The surface this nanobody covers is built mostly from strands and their connecting loops, where exposed phenylalanines lie alongside lysines and a stretch rich in glutamate and tyrosine. It belongs to a DUF3055 family protein from Bacillales. All the structures and binding effects here are inferred by computation; none has been observed.

Target sequence: MEKYIVLTNKDTFQTVLENEGLEPVETYHFYFFDKLKSKYTIAKVLDDSIKIQLFEEYEGKEYVNHIGVKFFETFGTIEAAREELNEIVKASGNSEDSQHSKLVKSEDVAV

Starting nanobody: AVQLQASGGGFVQPGGSLRLSCAASGFTGRILDDNWFRQAPGKEREFVSEIKSSNSSTYYADSVKGRFTISRDNSKNTVYLQMNSLRAEDTATYYCAKEFLQILAQADIIYWGQGTQVTVSS

Modelled complex:
Amino acid sequence: MEKYIVLTNKDTFQTVLENEGLEPVETYHFYFFDKLKSKYTIAKVLDDSIKIQLFEEYEGKEYVNHIGVKFFETFGTIEAAREELNEIVKASGNSEDSQHSKLVKSEDVAV
Amino acid sequence: AVQLQASGGGFVQPGGSLRLSCAASGFTGRILDDNWFRQAPGKEREFVSEIKSSNSSTYYADSVKGRFTISRDNSKNTVYLQMNSLRAEDTATYYCAKEFLQILAQADIIYWGQGTQVTVSS
């Protein structure tokens, strides 16, 4: 039974993608009004017992956290994970024309 | 349900000032970046200003630099836009957009307010 998660990287929030229990598969760049806002990486979960390290800058302070996979929304197929990314993009667009929110697949995984 | 209430618009003469507010309620997670956009009739919605959650860095469209100031009160979940030296070309509906991140869901959702009208006319 395959399990995928979506991991987010942005200027204030960095998820460590190098992890023996994860296999990054695809990376997408999210643009909002032509500005790069986020990078989303779909990763296959190889080991449910891992913790994922993340760094956050908030209100001038830096935080380091380790979050277990069980606290992430997971998907049984890569197609389901891709659909979730598309829904995030649609929700961020506030018009019938979503021209201001774009999801662009990166040629390099984790970049 | 997330609700963004924008207010503070109105009629003002050129050279005047207005202060817009956008308060958030009904949310879970963390407010990250706050943005102001505007849209004049018949035109595309355009970026006005942004304040980032990380260090409160601010950004402005060239057309408003030096005249507009974005600020935030995190205790009230409210972003402000102080608009000084207003011009006729600033006439638009102003929209706040707030970026929310739920770390556990790894979802980054931007919600929009309903907009508040600013009219600058002699």

Numbering runs sequentially along each chain, with no antibody scheme. Mutations are always in the binder, and each mutant is made from and compared with the template, the best design so far.

Checked in silico, Arg30Ser with Asn55Gly looks like a downgrade. In the template, Arg30 of CDR1 lies against target Glu56 and Tyr58 and forms a salt bridge with the glutamate, while Asn55 of CDR2 has no stable partner. Serine has neither arginine's reach nor its charge, a plausible cost, but the mutant cannot be placed reliably on the target.

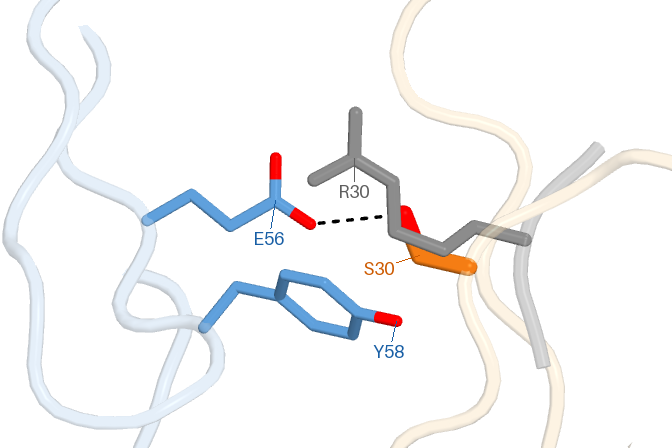
Arg30Ser beside target Glu56 and Tyr58, with the old side chain gray, the new one orange and target residues blue. The close-ups each come from a single predicted structure, whose polar contacts are dashed; the text counts only contacts that most of the models share.

The CDR3 mutant carrying Glu99Leu, Asp108Glu and Ile109Thr is predicted to bind worse. Binder Glu99 pairs with target Lys10 and Lys37, and binder Asp108 pairs with the same Lys10, hydrogen-bonds to target Ser38 and rests on Tyr40. Binder Ile109 only grazes the surface. The mutations rework a charged network, but without a trustworthy model of the complex I cannot assign the loss.

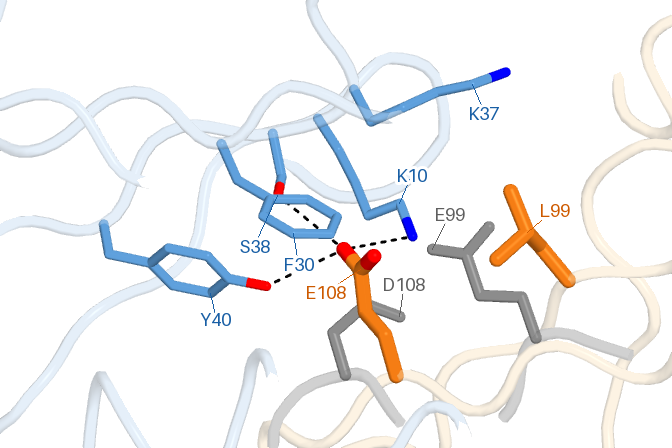
Asp108Glu and Glu99Leu among target Lys10, Phe30, Lys37, Ser38 and Tyr40.

Arg30Gln with Lys52His is flagged for a predicted loss of affinity. Binder Arg30 bridges to target Glu56, and Lys52 of CDR2 to target Asp11, though it also sits near the target's Lys35 and Lys37. Glutamine and a mostly neutral histidine would give up those bridges, which may be the trouble; how this mutant sits is uncertain.

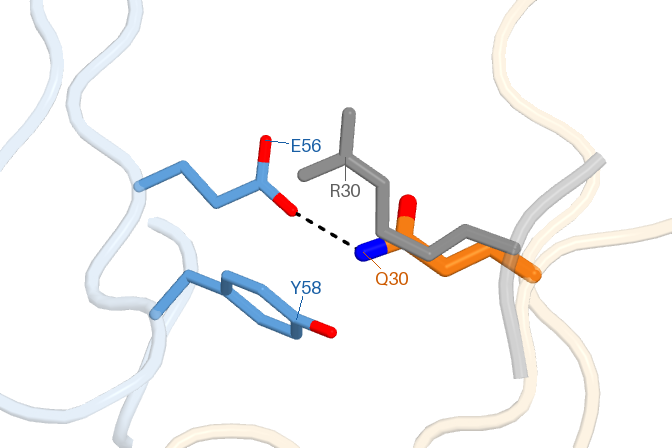
Arg30Gln beside target Glu56 and Tyr58.

With Arg30Gly and Ile103Asn, modelled engagement with the target fades. Glycine removes the side chain that met target Glu56 and Tyr58, and asparagine puts a polar amide where Ile103 of CDR3 leaned on target Phe13. Either could hurt, and no dependable pose emerges.

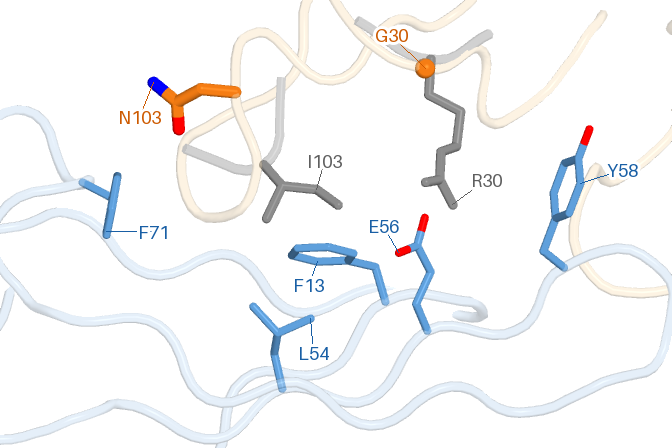
Ile103Asn and Arg30Gly with target Phe13, Leu54, Glu56, Tyr58 and Phe71.

Arg30Gly with Glu99Ser is expected to be a setback. These small residues cannot keep the arginine's salt bridge to target Glu56 or the glutamate's to target Lys10 and Lys37, and they offer little packing in return. That is an inference from the template, as the mutant's placement is unresolved.

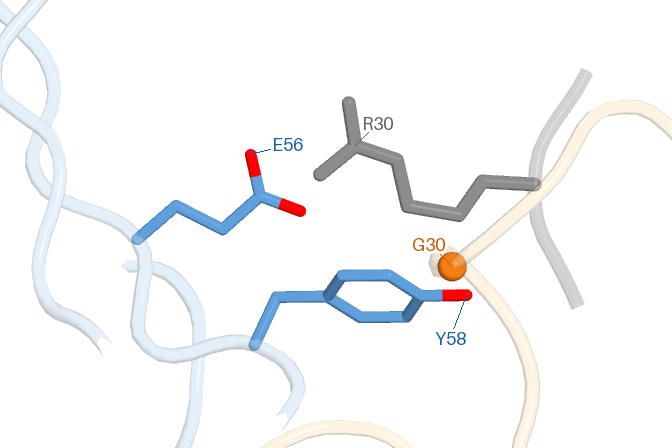
Arg30Gly, laid onto the earlier design's pose, beside target Glu56 and Tyr58.

In silico, Leu32Ser with Ala105Arg looks like an upgrade. Ala105 of CDR3 had no lasting contact, whereas arginine reaches target Glu73 in a loop and Glu84 in a helix, forming salt bridges with them. In CDR1, serine only brushes target Lys10, where leucine had packed, and framework Trp112 loses its hydrogen bond to the backbone of target Ser92. The new charge pairing probably outweighs these losses, though it is not tested alone. This mutant becomes the template.

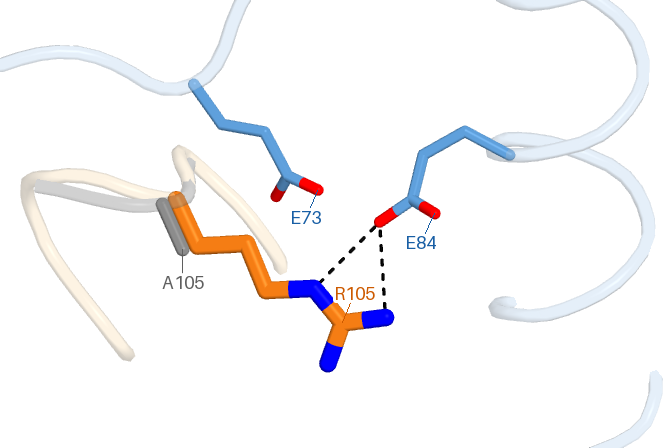
Ala105Arg with target Glu73 and Glu84.

The mutant combining Asp108Glu, Ile109Thr and Ile110Val is computed to bind less well. Binder position 108 keeps its salt bridge to target Lys10, binder Asp33 gains one, and position 109 stays peripheral. The clearest loss is at binder 110: isoleucine lay against target Phe30 and Phe32, but the shorter valine meets Ser92 instead. I suspect that leaving the aromatic rings is the cost.

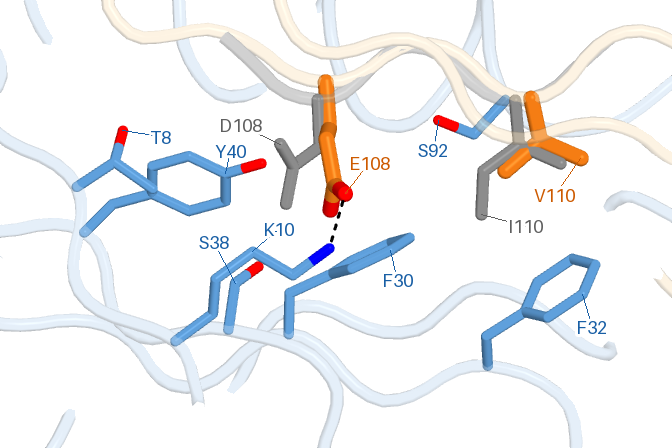
Asp108Glu and Ile110Val with target Lys10, Phe30, Phe32, Ser38, Tyr40 and Ser92.

For Glu99Leu with Ile110Val, the calculation flags lower affinity. The pair removes the carboxylate facing target Lys10 and Lys37 and trims the side chain on target Phe30 and Phe32. No clear binding mode comes out, so there is no telling whether the leucine finds anything in exchange.

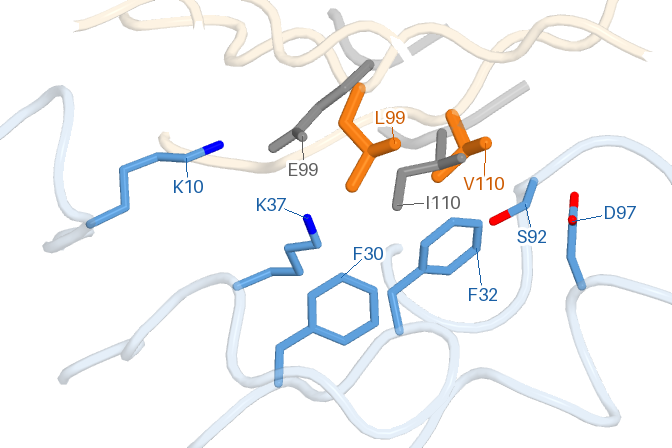
Ile110Val and Glu99Leu with target Lys10, Phe30, Phe32 and Lys37.

With Arg30Gly and Lys52Gly, predicted engagement falls sharply. The side chains that bridged to target Glu56 and Asp11 are gone, along with the packing on target Tyr58, and glycines may also loosen CDR1 and CDR2. The complex is poorly defined, and the two mutations' shares are unknown.

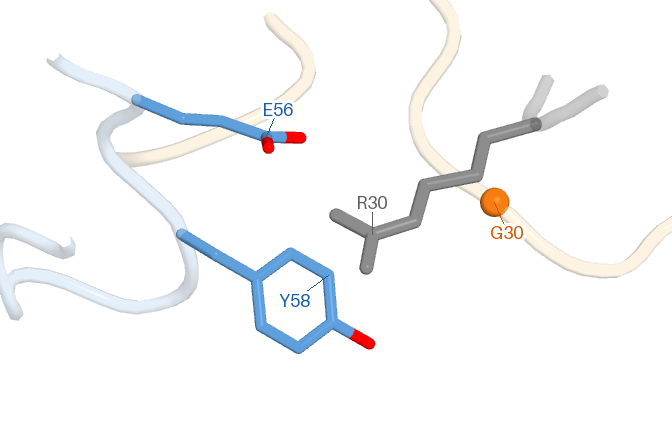
Arg30Gly beside target Glu56 and Tyr58.

Arg30Tyr with Ser53Leu is a predicted step backward. Tyrosine offers bulk but no positive charge for target Glu56. Ser53 of CDR2 sits against target Tyr58 and shares a backbone hydrogen bond with target Glu59, a close approach that leucine might crowd. The model leaves the mutant's position too uncertain to check either idea.

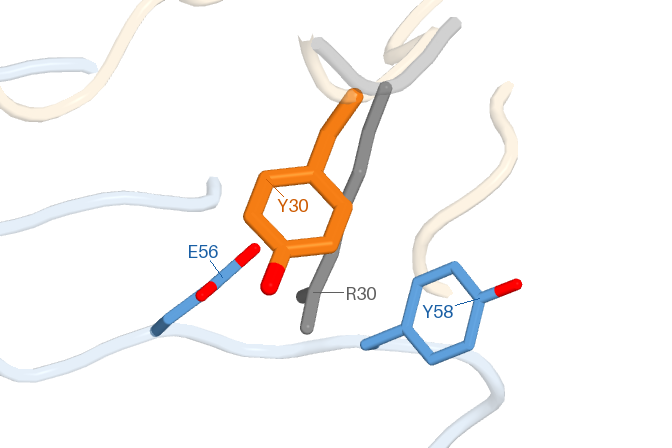
Arg30Tyr beside target Glu56 and Tyr58.

Checked computationally, Arg105Tyr with Ile109Leu and Ile110Trp looks like a severe downgrade. Tyrosine forfeits the salt bridges to target Glu73 and Glu84, and tryptophan may be too large for the spot isoleucine fills on target Phe30 and Phe32. Binder Ile109 had little contact to lose. No convincing arrangement is found for this mutant.

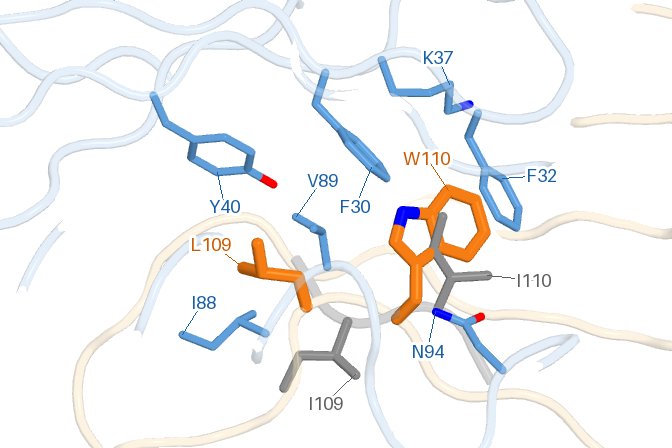
Ile110Trp and Ile109Leu with target Phe30, Phe32, Lys37, Tyr40, Ile88, Val89 and Asn94.

The Ile31Val, Ser32Asn and Ile110Tyr mutant is expected to bind more weakly. In the template, binder Ile31 and Ser32 only skim target Tyr58 and Lys10, respectively. Suspicion therefore falls on the bulky tyrosine next to target Phe30 and Phe32, though there is no reliable structure to support it.

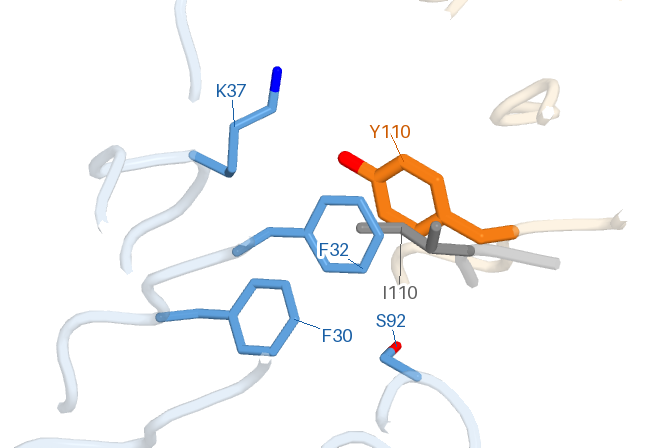
Ile110Tyr with target Phe30, Phe32, Lys37 and Ser92.

Ile109Tyr with Tyr111Met draws a flag for reduced computed affinity. Binder position 109 just brushes target Ser92 before and after, and 111 has no steady partner either way, so their own contacts explain little. Binder Leu104 does lose its backbone hydrogen bond to target Glu73, which suggests an indirect shift in CDR3.

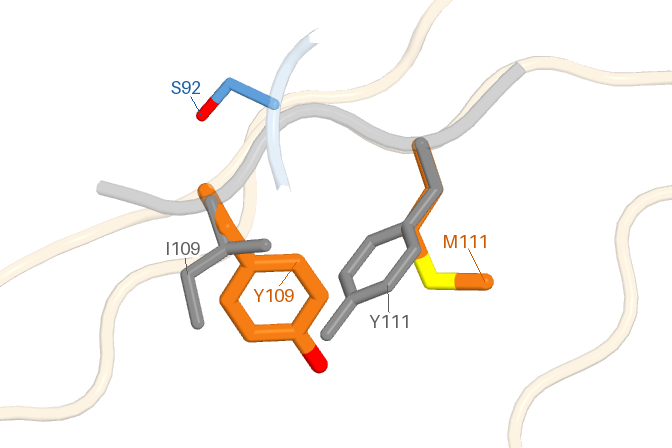
Ile109Tyr and Tyr111Met with target Ser92.

With Ser56Ile and Asp108Glu, modelled engagement strengthens. Ser56 of CDR2 had no consistent contact, and isoleucine now settles against target Gly60. Binder Glu108 holds target Lys10 as the aspartate did, and binder Asp33 gains a bridge to that lysine. On the other side of the ledger, binder Asp33 nears the like-charged target Asp11, binder Lys52 nears target Lys10, and binder Ser54 comes off target Thr12. The added packing may tip the balance, and both mutations enter the template.

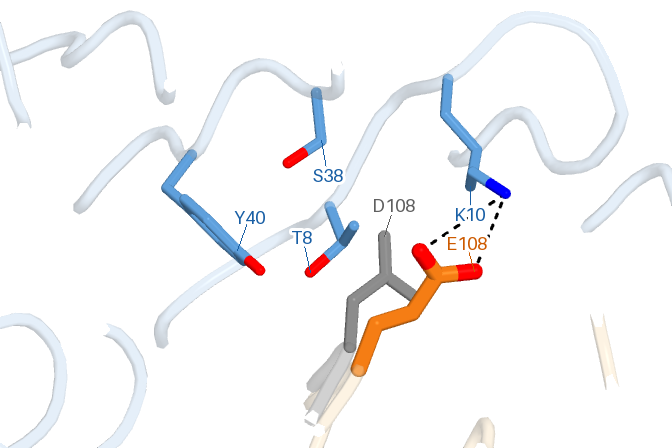
Asp108Glu with target Thr8, Lys10, Ser38 and Tyr40.

Glu99Leu with Phe100Tyr and Ile109Thr is predicted to be an improvement. Leucine trades salt bridges with target Lys10 and Lys37 for packing on target Phe32 and Lys37, while binder Tyr100 and Thr109 make no stable contact. Binder Ile31 now lies on target Phe13 and Glu56, and binder Asp33 loses both its bridge to target Lys37 and its awkward closeness to Asp11. Glu99Leu featured in two losing mutants, once alongside Asp108Glu and Ile109Thr, so its value seems to depend on the surrounding sequence. All three mutations are carried forward.

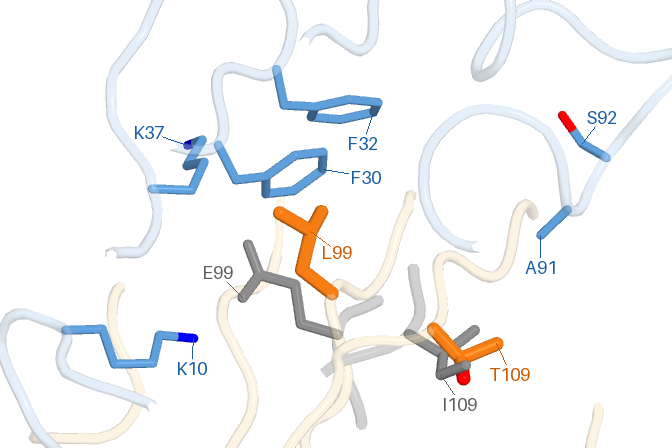
Glu99Leu and Ile109Thr with target Lys10, Phe30, Phe32, Lys37, Ala91 and Ser92.

In silico, Ser53Arg with Leu104Met looks like a major downgrade. Leu104 of CDR3 nestles against target Ile67, Phe71 and Phe72, with a backbone hydrogen bond to Glu73; methionine loses both Phe72 and that bond. Arginine at binder 53 does lie against target Tyr58, which serine only grazes in this template. My reading is that branched leucine seats the loop better, although the arginine may share the blame.

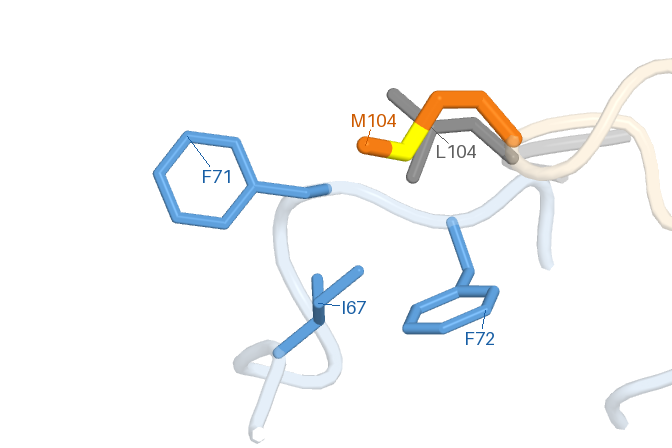
Leu104Met with target Ile67, Phe71 and Phe72.

The Tyr59Arg and Ile110Leu mutant is predicted to bind about as well as the template. In CDR2, arginine makes fuller contact with target Lys35 than tyrosine did, but brings positive charge near it and Lys37. Leucine at binder 110 keeps target Phe32 and lets go of Asp97, which now pairs with framework Arg45. Binder Asp33 regains target Lys37, while binder Leu99 slips off Phe32. Gains and losses appear to cancel, and the template stays.

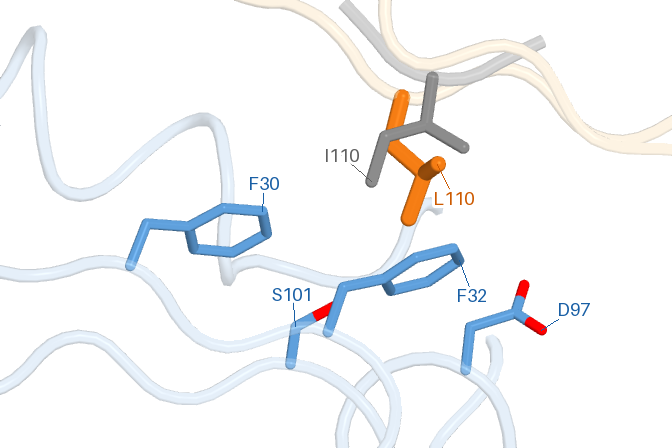
Ile110Leu with target Phe30, Phe32, Asp97 and Ser101.

Lys52Leu with Ala107Leu is flagged for a predicted gain in affinity. Ala107 of CDR3 touched only target Ile88, whereas leucine spans from Val6 on a strand to Glu84 and Ile88 on the helix. Leucine at binder 52 gives up the salt bridge to target Asp11 but packs against it and Thr12, and binder Asp33 recovers its bridge to target Lys37. Fuller packing and less positive charge near the target's lysines could both help. Both mutations are kept.

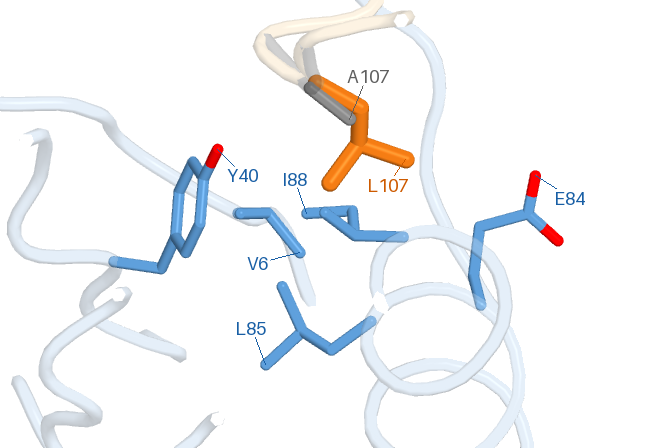
Ala107Leu with target Val6, Tyr40, Glu84, Leu85 and Ile88.

That mutant is the best design overall, with a confidently modelled interface and far better predicted binding than the start. It carries Leu32Ser, Lys52Leu, Ser56Ile, Glu99Leu, Phe100Tyr, Ala105Arg, Ala107Leu, Asp108Glu and Ile109Thr.

Final sequence: AVQLQASGGGFVQPGGSLRLSCAASGFTGRISDDNWFRQAPGKEREFVSEILSSNISTYYADSVKGRFTISRDNSKNTVYLQMNSLRAEDTATYYCAKLYLQILRQLETIYWGQGTQVTVSS

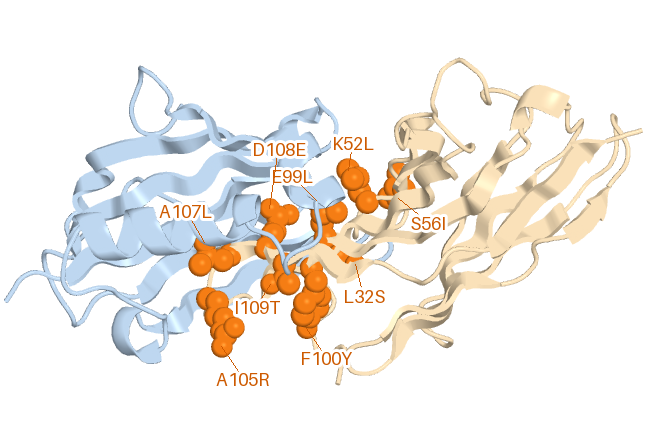
The whole final complex, target pale blue and binder pale orange, with side chains that differ from the start as orange spheres.

The predictions favor a CDR3 rich in medium-sized aliphatic side chains: Leu99 and Ile110 on target Phe32, Leu101 and Ile103 on target Phe13, Leu104 on target Ile67, Phe71 and Phe72, and Leu107 between target Val6 and Ile88. Binder Gln106 adds hydrogen bonds at target Thr8, and framework Phe37 and Trp112 cover target Phe32 and Phe33. In CDR2 they favor aliphatic residues at 52 and 56, with serines retained at 53 and 54, where the backbones meet.

Charge is favored where it has a complementary partner: Arg30 for target Glu56, Asp33, Glu50 and Glu108 for the target's lysines, and perhaps Arg105, whose salt bridges appear on its introduction but are not among the final contacts. Every mutant that replaces Arg30 is predicted to bind worse, so it is best left alone. The models also argue against valine or aromatics at 110, bulk at 53, a polar residue at 103 and changes that unseat Leu104. Because every mutation is tested in company, each of these preferences is an inference from combinations.